User: The target is large ribosomal subunit protein uL29 from Katanobacteria: MELKEIRNKSIEELNETVKDLKKQIEDSMEGIILGKDKNLRKVRAIRKDLARVLTVKNEQEKENSIVKNEEESE

The starting nanobody, numbered sequentially, is: QVQLVESGGGLVQTGDSLRLSCAASGRTSSLFGMGWFRQAPGKERELVAAIIVTFDFTYYADFAKGRFTISRDNAKNMLYLRMSSLKPEDTAVYYCAAAREQGNLTRPENYDYWGQGTQVTVSS

Backbone model:
């Protein structure tokens, strides 16, 4: 998942993406623990995507906080 | 080439908490997973909790969920098991174990290194 794609998402889309990626990680890691899945490379890729999405989400939340504060002071 | 030493076992009362420690030494950088197992008299060794070292991902047996927490201090090469709300049926020898290679971490035969065990006894 490219950073540009992530930055084009709304905050609602980012929240849904975080939920989906977390579920994929949990399902994949349980499969690895139980010996049902061996694809660690895929899990690493999903974790990288999650980290990028969380970074963009945090940036948007900070920007929303700044905008909200400016509106309240006017 | 990995040595594991457990500590922290003992006699406690029902409802108490206890933290087990496992000091790992040797060539620990290549481990895939670590775990805690327990064995009560006359029973087979069973998984309590496991962790995939490289992903810091944890897995718990059903009886341990909500009561036990596995954790790791990578800088100190320590594995921990915090046990709370202890019951008489938790009485067992607890073992620290480590696996070099990927495999089903719920099965004792997939672990290459074992500690000597530490006794936990929970009185009613």
């Amino acid at each position: 998942m490219e950073l540009k794609e992530i930055r084009n998402k709304s905050i609602e889309e980012l929240n849904e993406t975080v939920k989906d990626l977390k579920k994929q990680i949990e399902d994949s890691m349980e499969g690895i623990i139980l010996g049902k899945d061996k694809n660690l490379r895929k899990v690493r890729a999903i974790r990288k995507d999650l980290a990028r999405v969380l970074t963009v989400k945090n940036e948007q939340e900070k920007e929303n906080s700044i905008v909200k504060n400016e509106e309240e002071s006017e | 080439q990995v040595q594991l030493v457990e500590s922290g076992g003992g006699l406690v009362q029902t409802g108490d908490s206890l933290r087990l420690s496992c000091a790992a030494s040797g060539r620990t950088s290549s481990l895939f997973g670590m775990g805690w197992f327990r064995q009560a008299p006359g029973k087979e060794r069973e998984l309590v909790a496991a962790i995939i070292v490289t992903f810091d991902f944890t897995y718990y047996a059903d009886f341990a969920k909500g009561r036990f927490t596995i954790s790791r201090d990578n800088a100190k090469n320590m594995l921990y098991l915090r046990m709370s709300s202890l019951k008489p049926e938790d009485t067992a020898v607890y073992y620290c174990a480590a696996a070099r290679e990927q495999g089903n971490l719920t099965r004792p035969e997939n672990y290459d290194y074992w500690g000597q065990g530490t006794q936990v006894t929970v009185s009613s």

Reply: Every structure and binding outcome here comes from computation, not measurement.

User: What do Y59H and L105R do to the nanobody?

Reply: They are predicted to improve binding, and this mutant becomes the running best. H59 keeps target I33 but gives up L34, while R105 preserves the backbone hydrogen bond and packing with I33. Binder F32 gains target L40, but binder I52 leaves target I32 and binder Q102 loses its hydrogen bond to target D37. These shifts don't clearly explain the gain.

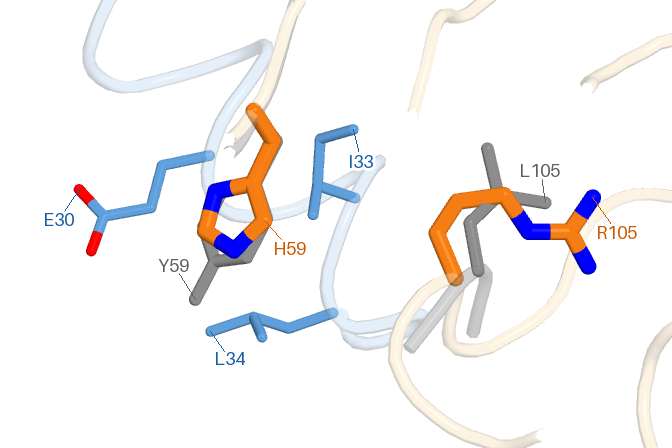
Y59H and L105R near target E30, I33 and L34, with old side chains gray, new ones orange and target residues blue. Each close-up shows one of several predicted models, with close polar atoms joined by dashes; the description keeps to bonds found in a majority of the models.

User: What about F55V with H59I?

Reply: Predicted affinity decreases sharply, and no reliable bound structure emerges. Binder F55 in CDR2 lies against target M29, L40, V43, R44 and R47. Valine probably cannot span that patch, though H59I may contribute.

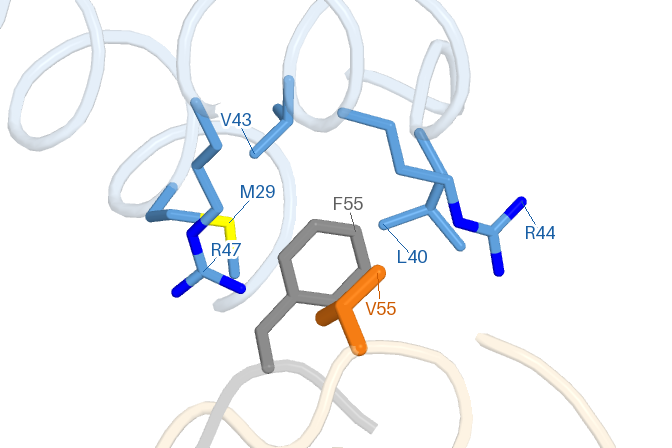
F55V with target M29, L40, V43, R44 and R47.

User: And F57L?

Reply: It is computed to be unfavorable. Leucine retains target M29 and I33 but loses E26, and binder I52 and F55 slip off M29. A ring may fill this CDR2 site better.

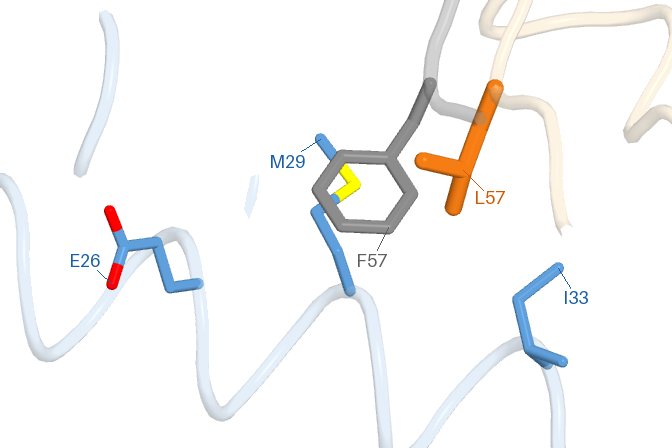
F57L with target E26, M29 and I33.

User: How does F32W fare?

Reply: It is predicted to impair binding. The larger CDR1 ring adds target I32 to its L40 contact, but binder I52 loses target M29 and binder F57 loses target E26. Despite new hydrogen bonds elsewhere, the bulk may unsettle CDR2.

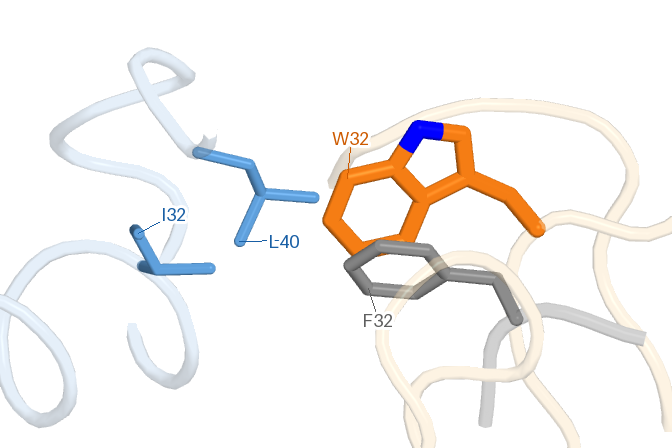
F32W with target I32 and L40.

User: What happens with R105F?

Reply: The mutant is less likely to bind, by the model. This CDR3 position keeps its backbone hydrogen bond to target I33 but stops packing against it, suggesting that a rigid ring fits less well than a flexible chain.

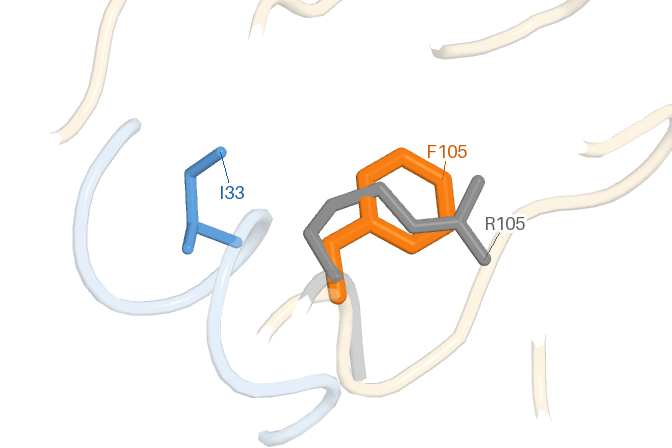
R105F with target I33.

User: And F32Y together with R105F?

Reply: The pair is predicted to be very damaging, leaving the binder's placement uncertain. R105F is already unfavorable alone, and tyrosine may add to the cost by bringing a hydroxyl near nonpolar target L40.

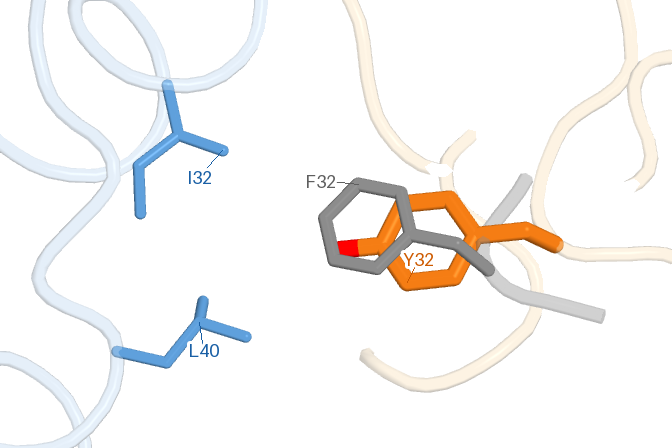
F32Y with target I32 and L40.

User: What does Q102D do?

Reply: Predicted affinity decreases. Aspartate in CDR3 forms a salt bridge with target K38 but loses glutamine's contact with L40. The charge pair apparently doesn't repay the lost packing.

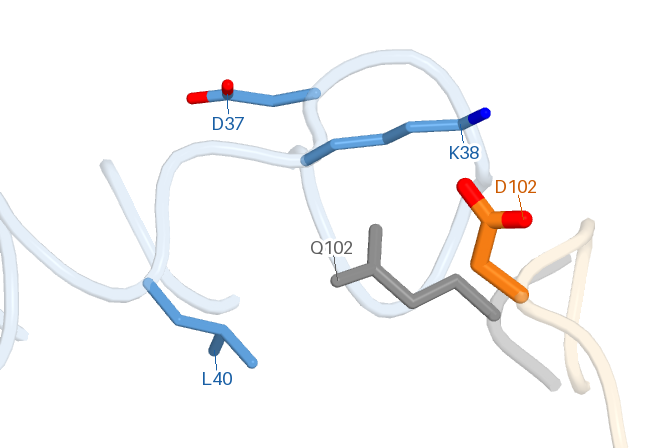
Q102D with target D37, K38 and L40.

User: How about Q102M and N104M?

Reply: Together they are computed to be unfavorable. M102 keeps target K38 but loses L40. M104 still touches target L34, but lacks the amide that hydrogen-bonds to its backbone. Either loss could matter.

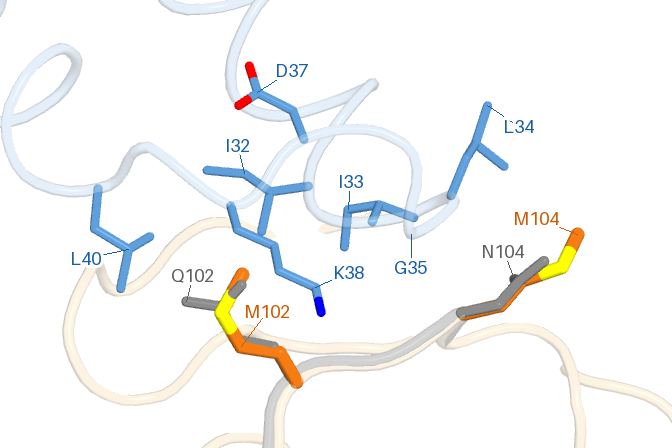
Q102M and N104M with target I32 to G35, D37, K38 and L40.

User: What comes of I52R with F57L?

Reply: Binding is predicted to be severely impaired, with no dependable complex modelled. Binder I52 rests on target M29 and I33, a greasy surface that probably suits a charge poorly, and F57L carries its own penalty.

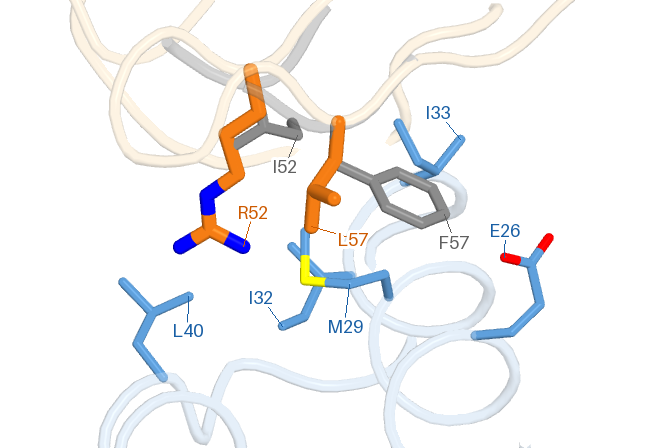
I52R and F57L, laid onto the running best's pose, with target E26, M29, I32, I33 and L40.

User: And F32R with F55R?

Reply: This mutant is far less likely to bind, by the model, which cannot place it confidently. Both phenylalanines touch target L40, so nonpolar packing is probably lost, and R55 may also be repelled by target R44 and R47.

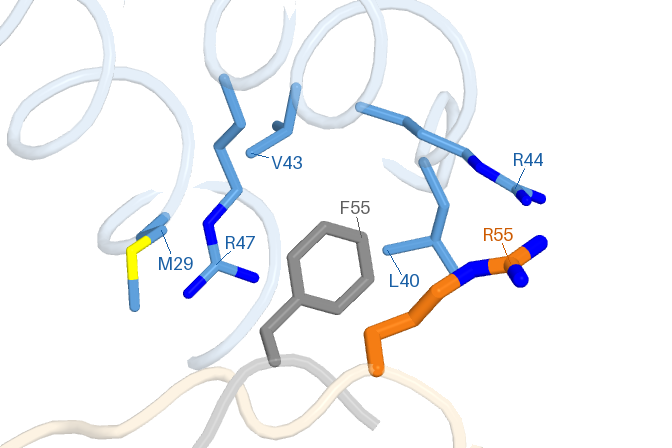
F55R with target M29, L40, V43, R44 and R47.

User: What do I52V and F57Y do?

Reply: Predicted affinity increases, and both join the running best. V52 keeps target M29 while releasing I33; Y57 covers both but no longer touches E26. Nonpolar and aromatic character survive, yet the contacts don't explain the gain, and neither replacement can claim it alone.

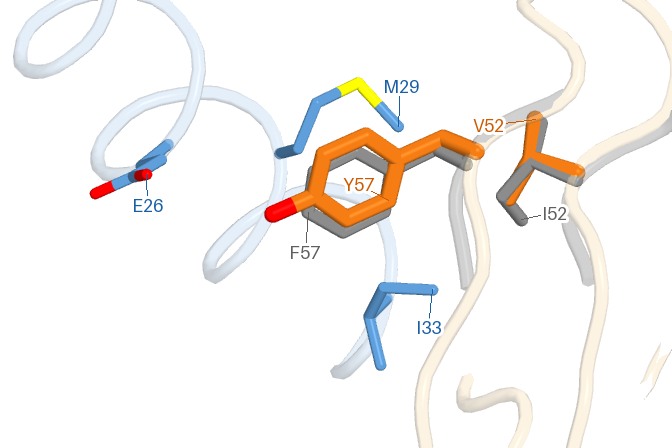
F57Y and I52V with target E26, M29 and I33.

User: What about Y57T and N104G?

Reply: They are computed to be strongly unfavorable, with no trustworthy binding geometry. They remove the ring over target M29 and I33 and the amide bonded to the L34 backbone, plausibly loosening both CDR2 and CDR3.

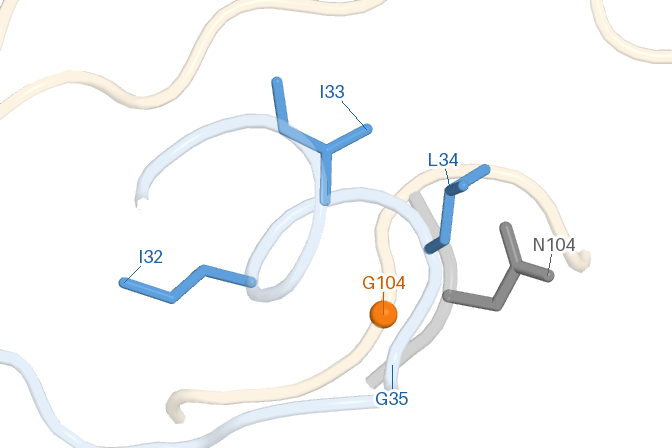
N104G with target I32, I33, L34 and G35.

User: And Y57G alone?

Reply: Predicted affinity decreases steeply. Glycine only grazes target M29 and I33, and binder Q102 loses target L40. Together with the leucine result, this suggests position 57 needs a broad ring.

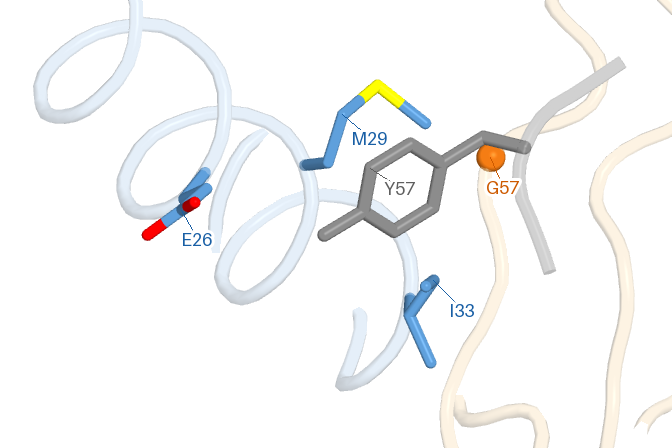
Y57G with target E26, M29 and I33.

User: How do N104Y and R105F fare?

Reply: They are predicted to be highly damaging, and no convincing complex forms. Tyrosine probably cannot reproduce asparagine's short reach to the target L34 backbone, compounding the cost of F105 beside target I33.

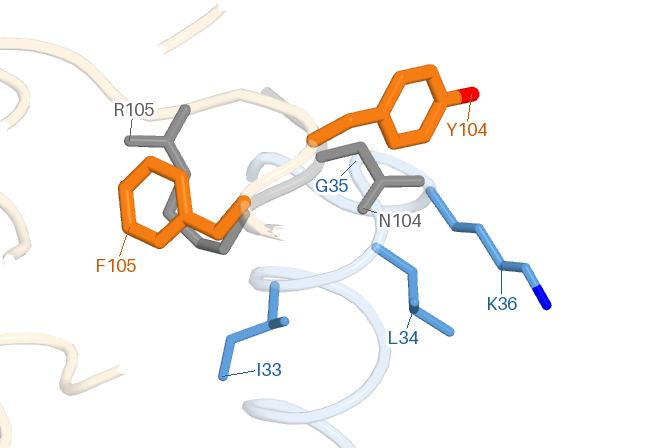
N104Y and R105F with target I33, L34, G35 and K36.

User: What happens with F55R and Y57E?

Reply: The model makes binding much less likely and settles on no clear arrangement. Charges replace both rings that cover target M29 and its nonpolar neighbors, probably stripping out the core packing.

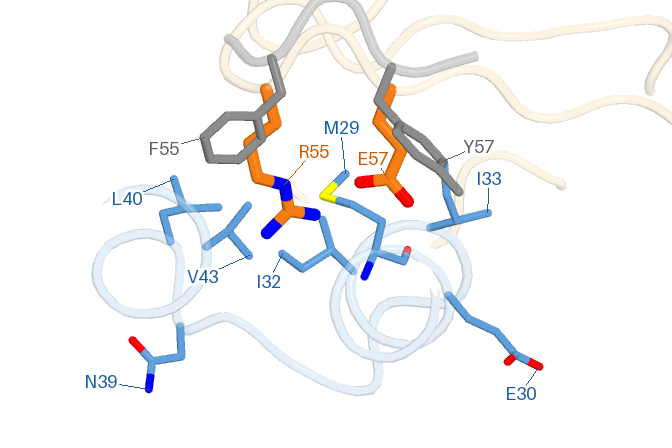
F55R and Y57E, laid onto the running best's pose, with target M29, E30, I32, I33, N39, L40 and V43.

User: And T54E?

Reply: It is predicted to be advantageous and enters the running best. Threonine in CDR2 only brushes target R44, whereas the longer, negative glutamate forms a salt bridge with it. Unlike Q102D, this adds a charge pair without sacrificing packing, which likely explains the benefit.

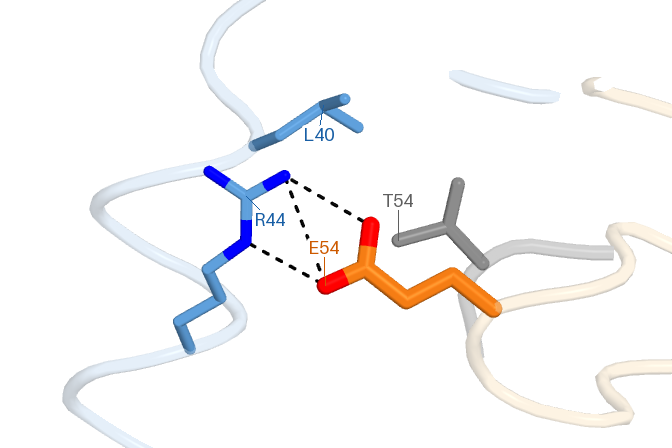
T54E with target L40 and R44.

User: What does F55V do by itself?

Reply: It is predicted to impair binding greatly. Valine retains target M29 and L40, and a backbone hydrogen bond to R47 appears, but packing against V43, R44 and R47 disappears. Binder Q102 also leaves target L40. Being nonpolar seems insufficient without the ring's reach.

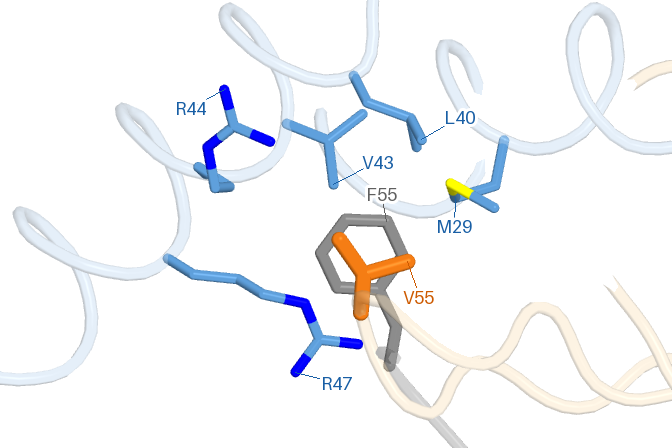
F55V with target M29, L40, V43, R44 and R47.

User: And H59Y with E101R?

Reply: The pair is predicted to be tolerated, with essentially no change, so the running best stands. Y59 touches target I33 as histidine does, and CDR3 position 101 has no steady target contact either way. Binder Y57 gains a hydrogen bond to target E26 without net benefit.

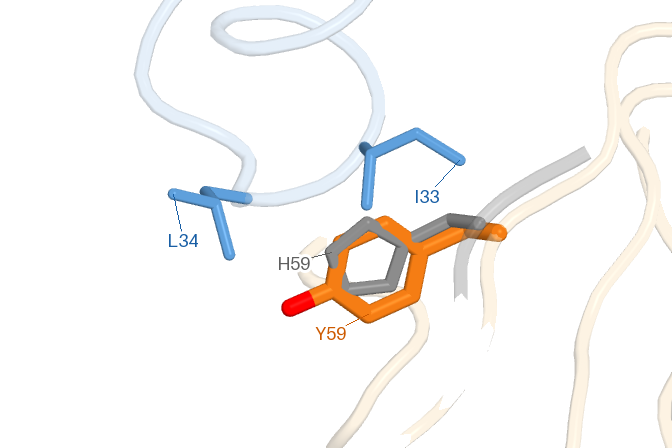
H59Y with target I33 and L34.

User: Which design is best overall?

Reply: It carries I52V, T54E, F57Y, Y59H and L105R. Its predicted binding is far better than the start's, with moderate confidence in the modelled interface.

Its sequence is: QVQLVESGGGLVQTGDSLRLSCAASGRTSSLFGMGWFRQAPGKERELVAAIVVEFDYTHYADFAKGRFTISRDNAKNMLYLRMSSLKPEDTAVYYCAAAREQGNRTRPENYDYWGQGTQVTVSS

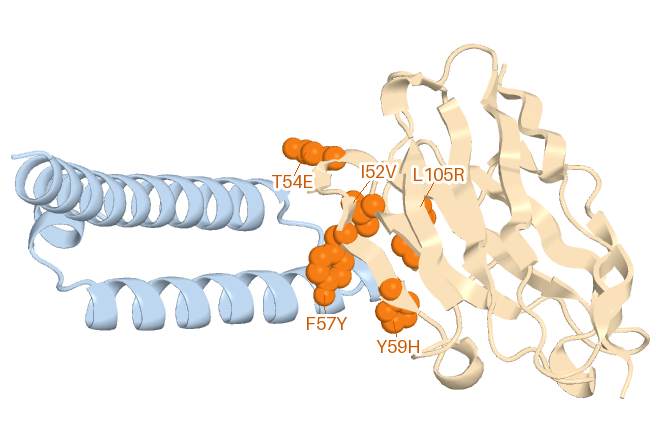
The whole final complex, with the target pale blue, the binder pale orange and changed side chains as orange spheres.

User: What does this target want from a binder?

Reply: The predictions favor aromatic cover for its nonpolar helical surface: binder F55 across target M29, L40, V43, R44 and R47, and binder Y57 over target M29 and I33. Around these, they favor a modest nonpolar side chain at 52, phenylalanine at 32 against target L40, and glutamate at 54 paired with target R44. Position 59 appears to accept histidine or tyrosine.

In CDR3, they favor Q102 reaching target K38 and L40, N104 hydrogen-bonding to the target L34 backbone, and a flexible side chain at 105, whose backbone bonds to target I33.

They argue against shrinking 55 or 57, enlarging 32, placing phenylalanine at 105, or trading packing for a salt bridge. Charges at 32, 52, 55 and 57 also look harmful, though those appear only in paired replacements.